User: How does this antibody Fv sit on its target, a putative cro-like protein from Lactobacillaceae?

Target: MKKEINLALIRERRLKRGFSNEDMAKSLGLASSDKYFRREHGIYKFQASELPALSKKLGIPLEKFFI

Starting design: VH: QVQLVQSGAEVKKPGSSVKVSCKASGGTLSKYFVGWVRQAPGQGLEWVGSVIIIYGRTNYARKFQGRVTITADKSSNIAYMELTSLRFEDTAVYYCARSLKGYDYDDDDSYDSGMAVWGQGTTVTVSS VL: QSALTQPPSASGSPGQSVTISCTGTYNDPDNGNYVSWYQQHAGKVPKLMIFEASKRPSGVPDRFSGSKSGNTASLTVSGLQAEDEADYYCSSFGDEPLSIVFGGGTKLTVL

Predicted complex (target, then binder):
Amino acid sequence: MKKEINLALIRERRLKRGFSNEDMAKSLGLASSDKYFRREHGIYKFQASELPALSKKLGIPLEKFFI
Amino acid sequence: QVQLVQSGAEVKKPGSSVKVSCKASGGTLSKYFVGWVRQAPGQGLEWVGSVIIIYGRTNYARKFQGRVTITADKSSNIAYMELTSLRFEDTAVYYCARSLKGYDYDDDDSYDSGMAVWGQGTTVTVSS
Amino acid sequence: QSALTQPPSASGSPGQSVTISCTGTYNDPDNGNYVSWYQQHAGKVPKLMIFEASKRPSGVPDRFSGSKSGNTASLTVSGLQAEDEADYYCSSFGDEPLSIVFGGGTKLTVL
């Protein structure tokens, strides 16, 4: 069974770094801020291809994303 | 099409626990947001907690943290809510509800928390 | 922490339009895209009328419409009918993933 992505950690770090949903969407190559919002709120799952950019943008090592 | 059928009414003493079940027929729960919402007599709707069953991801309203557990059985298409250390204030109708849209890995607009399908409600009465 | 504020009551005469507001205090502007509206007649289970701020589920008449502006979502009931008399609740995502908040509800009276 896959471990879940720690969405709370991601949200906390984004807010601490002052990034908007639009900033994050651009970093992940997403079409809009809403697409990032959906991922961070668990409405849609982060895709594997997005995790390296997410890790870089937030300064969170990939292994720390998982609970 | 999909229907949610909840377990029957319960009368409980303060300090005890209740576990309410919610079974889907004519459809599934596994890919959907399943929420538990309660309504005390004469009061509004109050979110208790929720789960996305295929991920096992749960979250609970702060006021219930530590007293509520939401679980699900993928194979039987049943979700459960257990509330412990019951108080008189927990007297309410407890609803389960399923989102309109299910999760789809290929369509990031396919999911929403809007709850379109509601169970009939389970009255939990806490009295001494 | 997010909160959704609704007026406790609203009223209108048959054939008129009534608008019910839902004002949020959420951190992200995109949260407003996920406001849902529920109708609840006395003794009945809630019914989803609007999702994603402005969309109607199949079977909901188009005289029910939703919109948003800033932190405020609105439900407009046009061509008011006696059967529209009910409690109306807004909801949206809270601050934490998978969390939901409900407004306090609005009792709509048809005069």
């Amino acid at each position: 069974m896959k471990k879940e992505i720690n969405l709370a950690l991601i949200r906390e770090r984004r807010l601490k770094r002052g990034f908007s949903n639009e900033d994050m969407a651009k970093s992940l190559g997403l079409a809009s801020s809403d697409k990032y919002f959906r991922r961070e709120h668990g409405i849609y799952k982060f895709q594997a291809s997005e995790l390296p950019a997410l890790s870089k943008k937030l300064g969170i090592p990939l292994e720390k994303f998982f609970i | 099409q999909v229907q949610l059928v909840q377990s029957g009414a319960e009368v409980k003493k303060p300090g005890s626990s209740v576990k309410v079940s919610c079974k889907a027929s004519g459809g599934t729960l596994s890919k959907y947001f399943v929420g538990w919402v309660r309504q005390a007599p004469g009061q509004g709707l109050e979110w208790v907690g929720s789960v996305i069953i295929i991920y096992g991801r749960t979250n609970y309203a702060r006021k219930f943290q530590g007293r509520v557990t939401i679980t699900a059985d993928k194979s039987s298409n049943i979700a459960y809510m257990e509330l412990t250390s019951l108080r008189f204030e927990d007297t309410a109708v407890y609803y389960c509800a399923r989102s309109l849209k299910g999760y789809d890995y290929d369509d990031d607009d396919s999911y929403d928390s809007g709850m379109a399908v509601w169970g009939q409600g389970t009255t939990v009465t806490v009295s001494s | 922490q997010s909160a959704l504020t609704q007026p406790p009551s609203a009223s209108g005469s048959p054939g008129q339009s009534v608008t019910i507001s839902c004002t949020g205090t959420y951190n992200d502007p995109d949260n407003g895209n996920y406001v849902s509206w529920y109708q609840q007649h006395a003794g009945k289970v809630p019914k989803l009328m609007i999702f994603e701020a402005s969309k109607r589920p199949s079977g909901v008449p188009d005289r029910f419409s939703g919109s948003k502006s800033g932190n405020t979502a609105s439900l407009t009931v046009s061509g008011l009918q006696a059967e529209d008399e009910a409690d109306y609740y807004c909801s949206s995502f809270g601050d934490e993933p998978l969390s939901i908040v409900f407004g306090g509800g609005t009792k709509l009276t048809v005069l």

Reply: The model cannot place it reliably. All structures and binding effects here are computed estimates that only experiments could confirm. HC and LC mark the binder's heavy and light chains, unprefixed residues are the target's, and numbering is sequential along each chain. The template is the best design so far.

User: What do HC D104I and HC D109E do?

Reply: The variant is less likely to bind, by the model. It removes one CDR-H3 acid and lengthens another, but neither design has a reliable pose to explain the result.

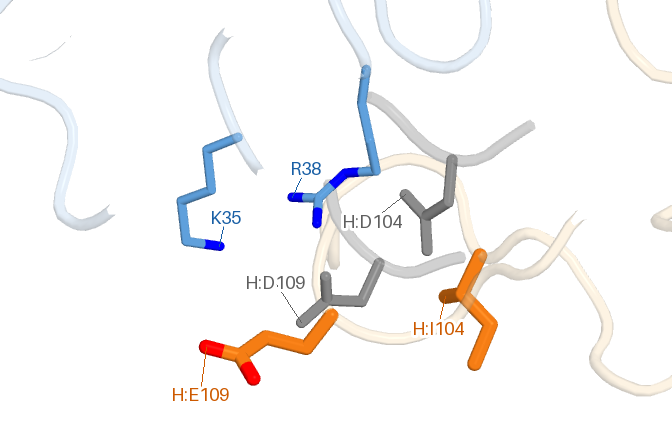
HC D109E and HC D104I with target K35 and R38, showing old side chains in gray, new ones in orange and target residues in blue. Only one of the repeated predictions is pictured each time, with dashes for its possible hydrogen bonds; the discussion ignores those that don't recur across predictions.

User: What about HC D104G, HC S110T, HC D112E and LC L98D?

Reply: Predicted binding is again less likely. These CDR-H3 and CDR-L3 substitutions leave the placement uncertain, so the starting design remains the template.

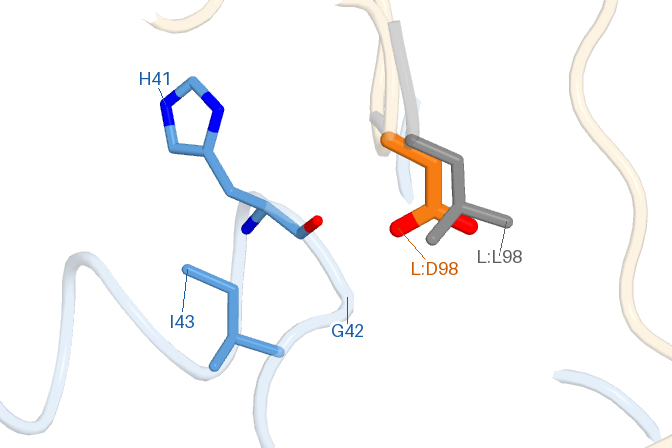
LC L98D with target H41, G42 and I43.

User: And HC Y55W with HC S113E?

Reply: The model finds this variant more likely to bind, and it becomes the template. A pose emerges, with HC W55 in CDR-H2 resting against K45 and HC E113 in CDR-H3 forming a salt bridge with R38. The broader ring, the charge pair or both may help.

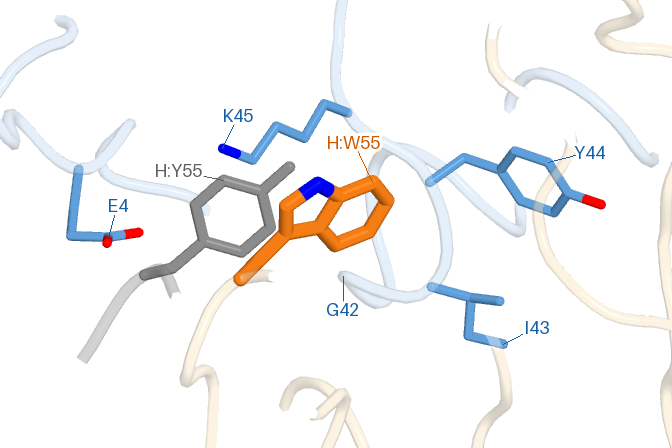
HC Y55W with target I43, Y44 and K45.

User: How do HC Y103I, HC Y105E, HC Y111A and LC Y34F fare?

Reply: They make binding more likely in the model, and all carry forward. In CDR-H3, HC 103 gives up packing on Y44, while HC 105 gains a backbone hydrogen bond to it. HC 111 trades packing on R38 and Y44 for contact with I43 and a backbone hydrogen bond to R38. In CDR-L1, LC 34 loses its hydroxyl and hydrogen bond to D34, but now lies against R38 as well as D34 and F37.

HC D109 also replaces HC E113 as a salt-bridge partner of R38. Shedding bulky tyrosines may let CDR-H3 settle better, though no single substitution can be credited.

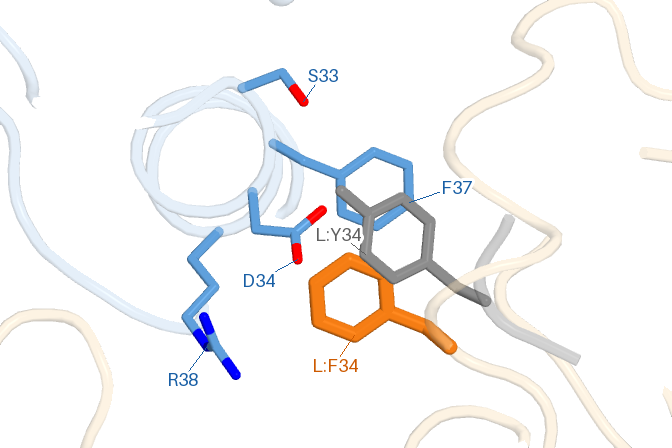
LC Y34F with target D34, F37 and R38.

User: What follows from HC I54L, HC D112Y, LC D28T and LC G94D?

Reply: Binding is far less likely, by the model, and the pose becomes uncertain. LC D28 in the template pairs with R11 and R14, which neutral threonine cannot do by charge. The other three positions only graze the target, so that loss is a plausible cause.

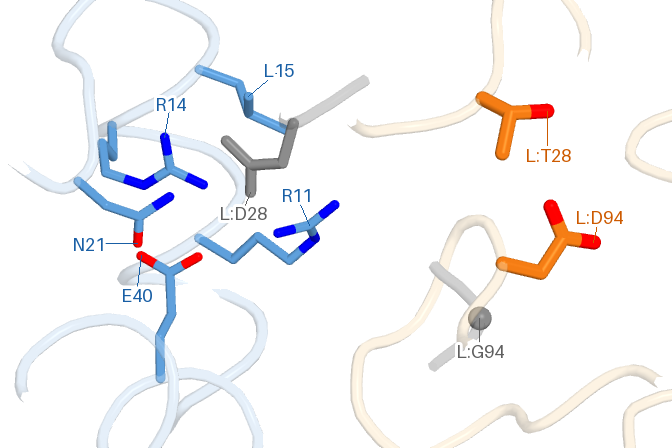
LC D28T and LC G94D, laid onto the template's pose, with target R11, R14 and N21.

User: And HC D108M with LC L98T?

Reply: The model rates this far less likely to bind and cannot place it. Methionine lacks the charge that pairs HC D108 with K35 and R39. Threonine might also disturb LC 98, which shares a backbone hydrogen bond with H41 and rests on G42.

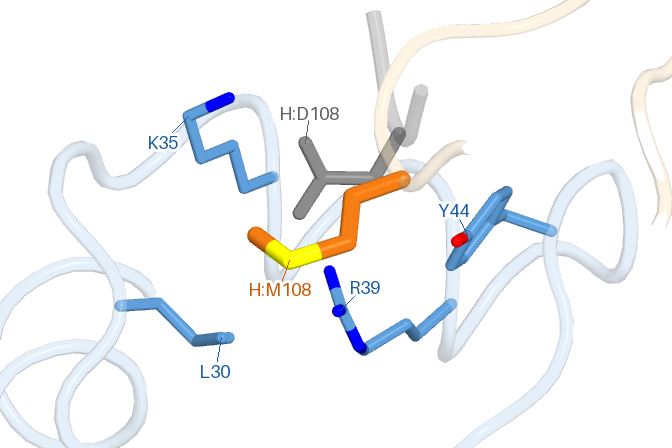
HC D108M, laid onto the template's pose, with target K35, R39 and Y44.

User: What about HC W55Y, HC T58A, HC I103Y and LC F34Y?

Reply: This variant is predicted to be much less likely to bind. HC W55 spans I43, Y44 and K45, whereas tyrosine reaches only K45. HC Y103 regains Y44 and LC Y34 its hydrogen bond to D34, but HC A111 loses R38 and I43. HC 58 makes no lasting contact either way. Poorer coverage of hydrophobic I43 may outweigh the gains.

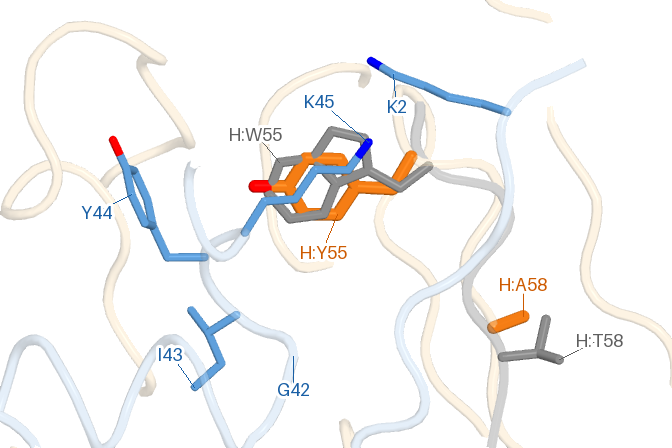
HC W55Y and HC T58A with target I43, Y44 and K45.

User: How about HC K101N with LC L98I?

Reply: By the model, it is more likely to bind, making it the new template. HC K101 holds a positive charge near R38, and asparagine, with no stable contact, plausibly relieves that repulsion. LC I98 keeps leucine's contacts with H41 and G42, while LC D95 gains a salt bridge to R11. Either substitution could contribute.

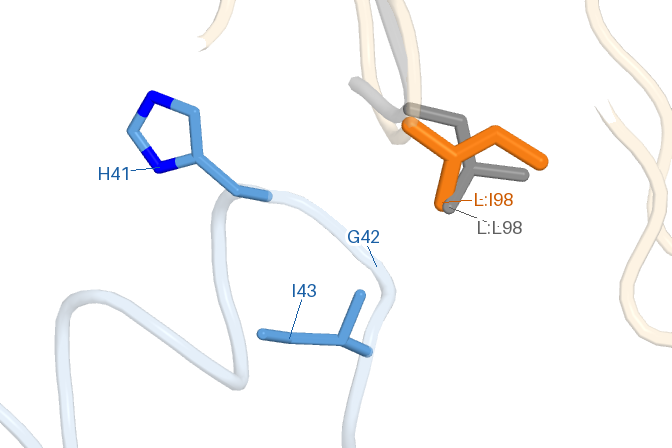
LC L98I with target H41, G42 and I43.

User: What do HC D109S and LC I98L do?

Reply: They leave the design far less likely to bind in the model. HC D109 forms salt bridges with K35 and R38, while serine offers them only hydrogen bonds. LC 98 keeps its contacts, so the lost charge is the more visible explanation.

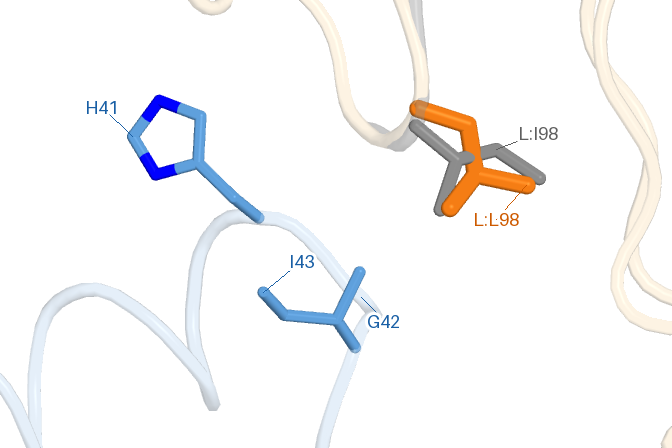
LC I98L with target H41, G42 and I43.

User: And HC D109S with LC G32F?

Reply: Modelled binding is less likely than for the template. The same salt bridges vanish, and LC 32 loses its faint touch on F37. The shared serine points to the acid's importance, though the milder drop suggests the accompanying substitutions matter too.

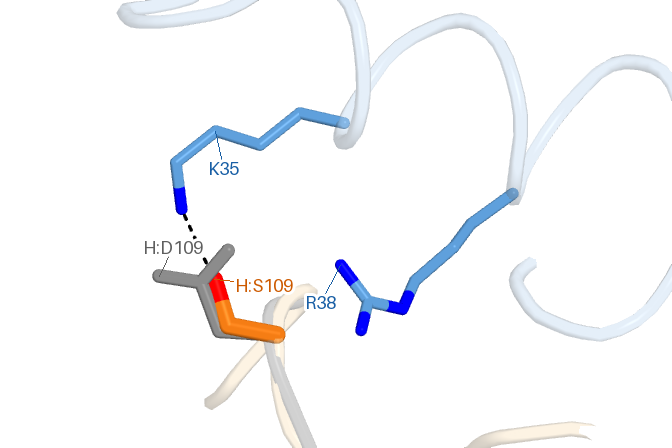
HC D109S with target K35 and R38.

User: What happens with LC F93K and LC I98L?

Reply: The model makes binding far less likely, with no dependable pose. LC F93 in CDR-L3 nestles against F37, H41 and I43, a largely nonpolar patch that probably suits a charged lysine poorly. Leucine's share is unresolved.

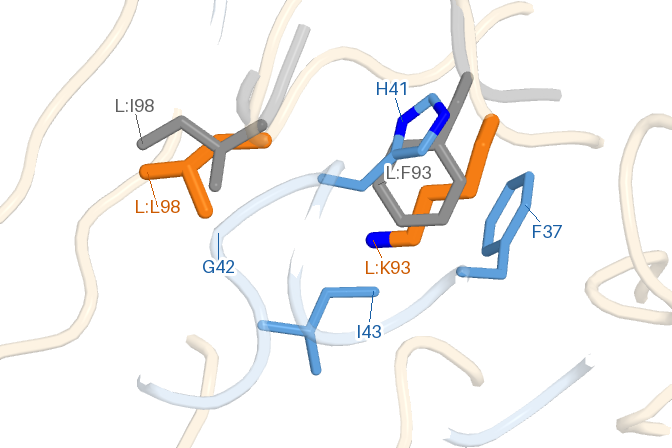
LC F93K and LC I98L with target F37, H41, G42 and I43.

User: And LC G94D with LC P97L?

Reply: This pair is much less likely to bind, by the model, and its placement is unclear. In the template, LC G94 brushes H41 and LC P97 rests on L7. Glycine and proline have unusual backbone preferences, so replacing them may reshape CDR-L3.

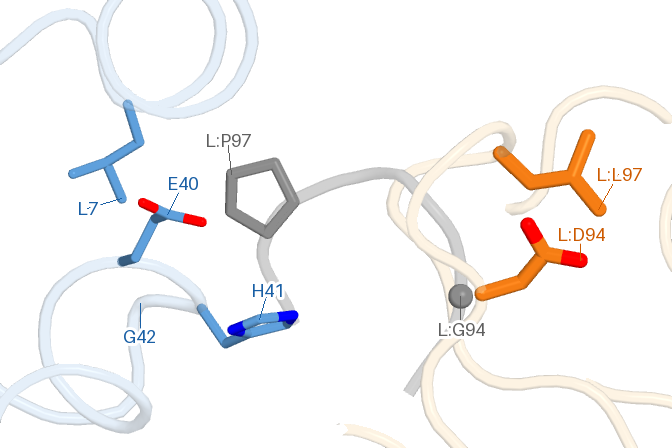
LC P97L and LC G94D, laid onto the template's pose, with target L7 and H41.

User: What about HC W55Y, LC N31G, LC G32V and LC F34Y?

Reply: Binding is predicted to be less likely. HC Y55 again misses I43 and Y44. LC Y34 hydrogen-bonds to D34 but packs only against F37, and HC D109 loses its salt bridge to R38. LC 31 and LC 32 have little contact to lose, so the aromatic swaps seem the likelier cause.

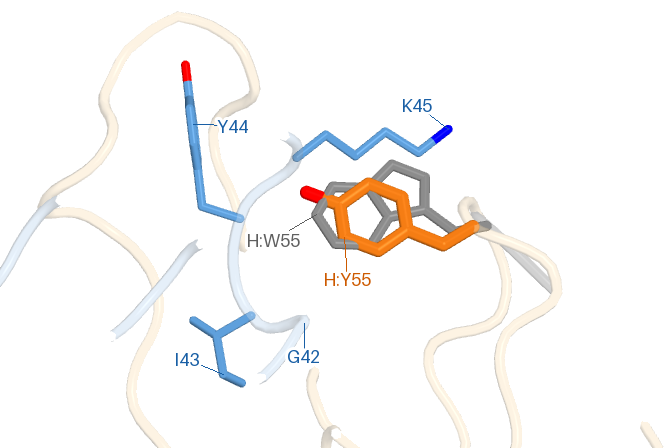
HC W55Y with target I43, Y44 and K45.

User: How do LC N27H, LC F34L, LC F93W and LC P97L fare?

Reply: The variant is far less likely to bind, according to the model, which finds no settled pose. LC N27 only skims R11 and L15, but both phenylalanines meet F37 and the proline meets L7. Their replacements are hydrophobic too, so shape may matter here.

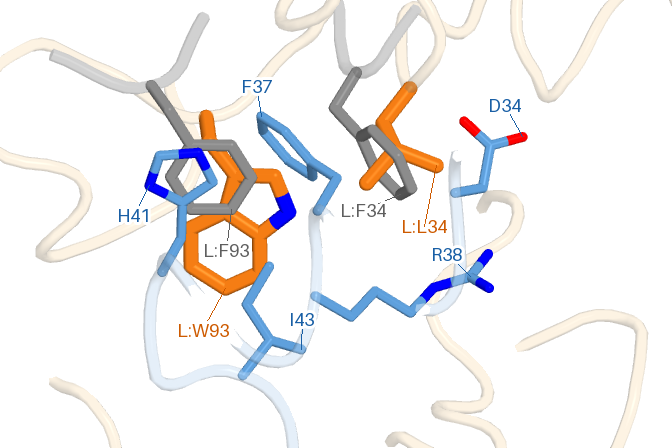
LC F34L and LC F93W with target D34, F37, R38, H41 and I43.

User: And HC I52L with LC F93I?

Reply: Predicted binding becomes far less likely. HC 52 loses I43, LC 93 loses F37, H41 and I43, and the binder shifts, breaking the salt bridge between HC R57 and E4. The cluster around I43 appears to need a close fit.

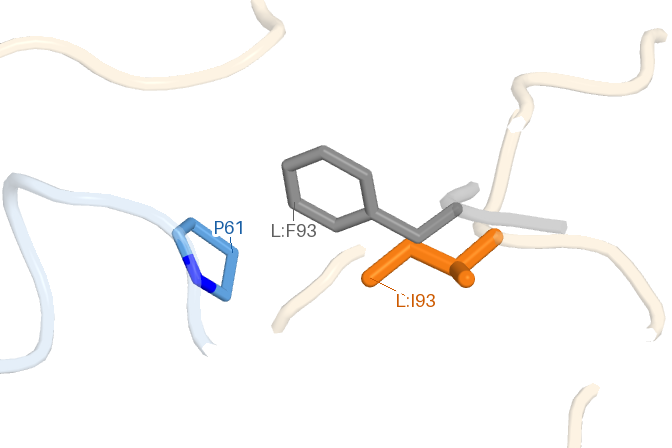
LC F93I, with the template laid onto the new pose, and target P61.

User: What do HC R57L and HC D104L do?

Reply: In the model, the result is much less likely to bind. HC R57 pairs with E4 and hydrogen-bonds to the G42 backbone. Leucine's side chain can do neither, and meets Y44 in a shifted pose where HC I52 and HC W55 lose I43. HC 104 stays marginal, suggesting that the arginine helps position CDR-H2.

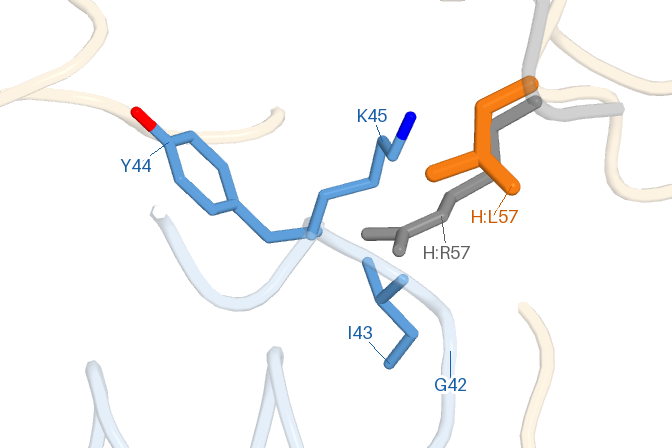
HC R57L, with the template laid onto the new pose, and target G42, I43 and Y44.

User: What about HC D109N with LC G32P?

Reply: The model judges it far less likely to bind. Asparagine hydrogen-bonds to K35 but loses both salt bridges and the backbone bond to R38. LC P32 gains packing against F37, which apparently cannot compensate, and proline may impose its own strain.

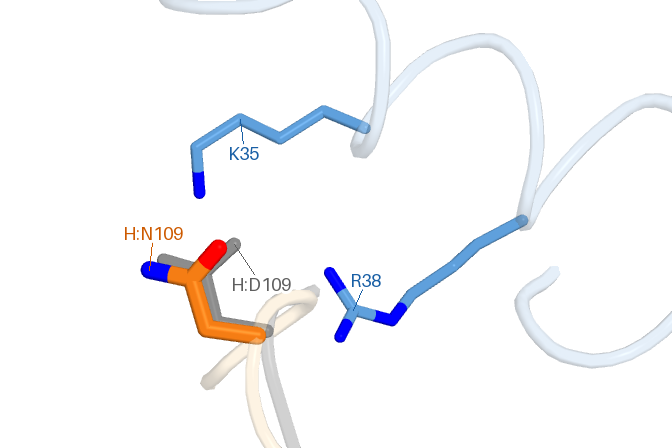
HC D109N with target K35 and R38.

User: Which design is best overall?

Reply: It is the template carrying HC Y55W, HC K101N, HC Y103I, HC Y105E, HC Y111A, HC S113E, LC Y34F and LC L98I. By the model, it is far more likely to bind than the start, with a confidently predicted interface.

Final design: VH: QVQLVQSGAEVKKPGSSVKVSCKASGGTLSKYFVGWVRQAPGQGLEWVGSVIIIWGRTNYARKFQGRVTITADKSSNIAYMELTSLRFEDTAVYYCARSLNGIDEDDDDSADEGMAVWGQGTTVTVSS VL: QSALTQPPSASGSPGQSVTISCTGTYNDPDNGNFVSWYQQHAGKVPKLMIFEASKRPSGVPDRFSGSKSGNTASLTVSGLQAEDEADYYCSSFGDEPISIVFGGGTKLTVL

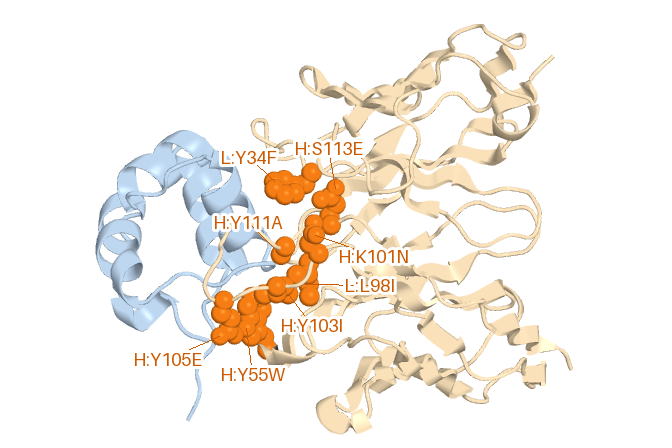
The whole final complex, with the target pale blue, the binder pale orange and side chains that differ from the start as orange spheres.

User: What does this target want from a binder?

Reply: The predictions favor acids facing its basic helices: HC D108 and HC D109 for K35, R38 and R39, and LC D28 and LC D95 for the R11 and R14 patch. HC R57 supplies the opposite charge for E4.

They also favor well-fitted hydrophobic side chains: HC W55 across I43 to K45, HC I52 and LC F93 on I43, LC F34 on F37, and LC P97 on L7. Backbone hydrogen bonds from HC E105, HC A111, LC D30 and LC I98 complete the interface.

Because the substitutions come in groups, individual roles are inferences. Still, the predictions argue against neutralizing the paired charges, placing lysine near R38, restoring tyrosine at HC 55 or LC 34, or reshaping CDR-L3 at LC F93, LC G94 and LC P97.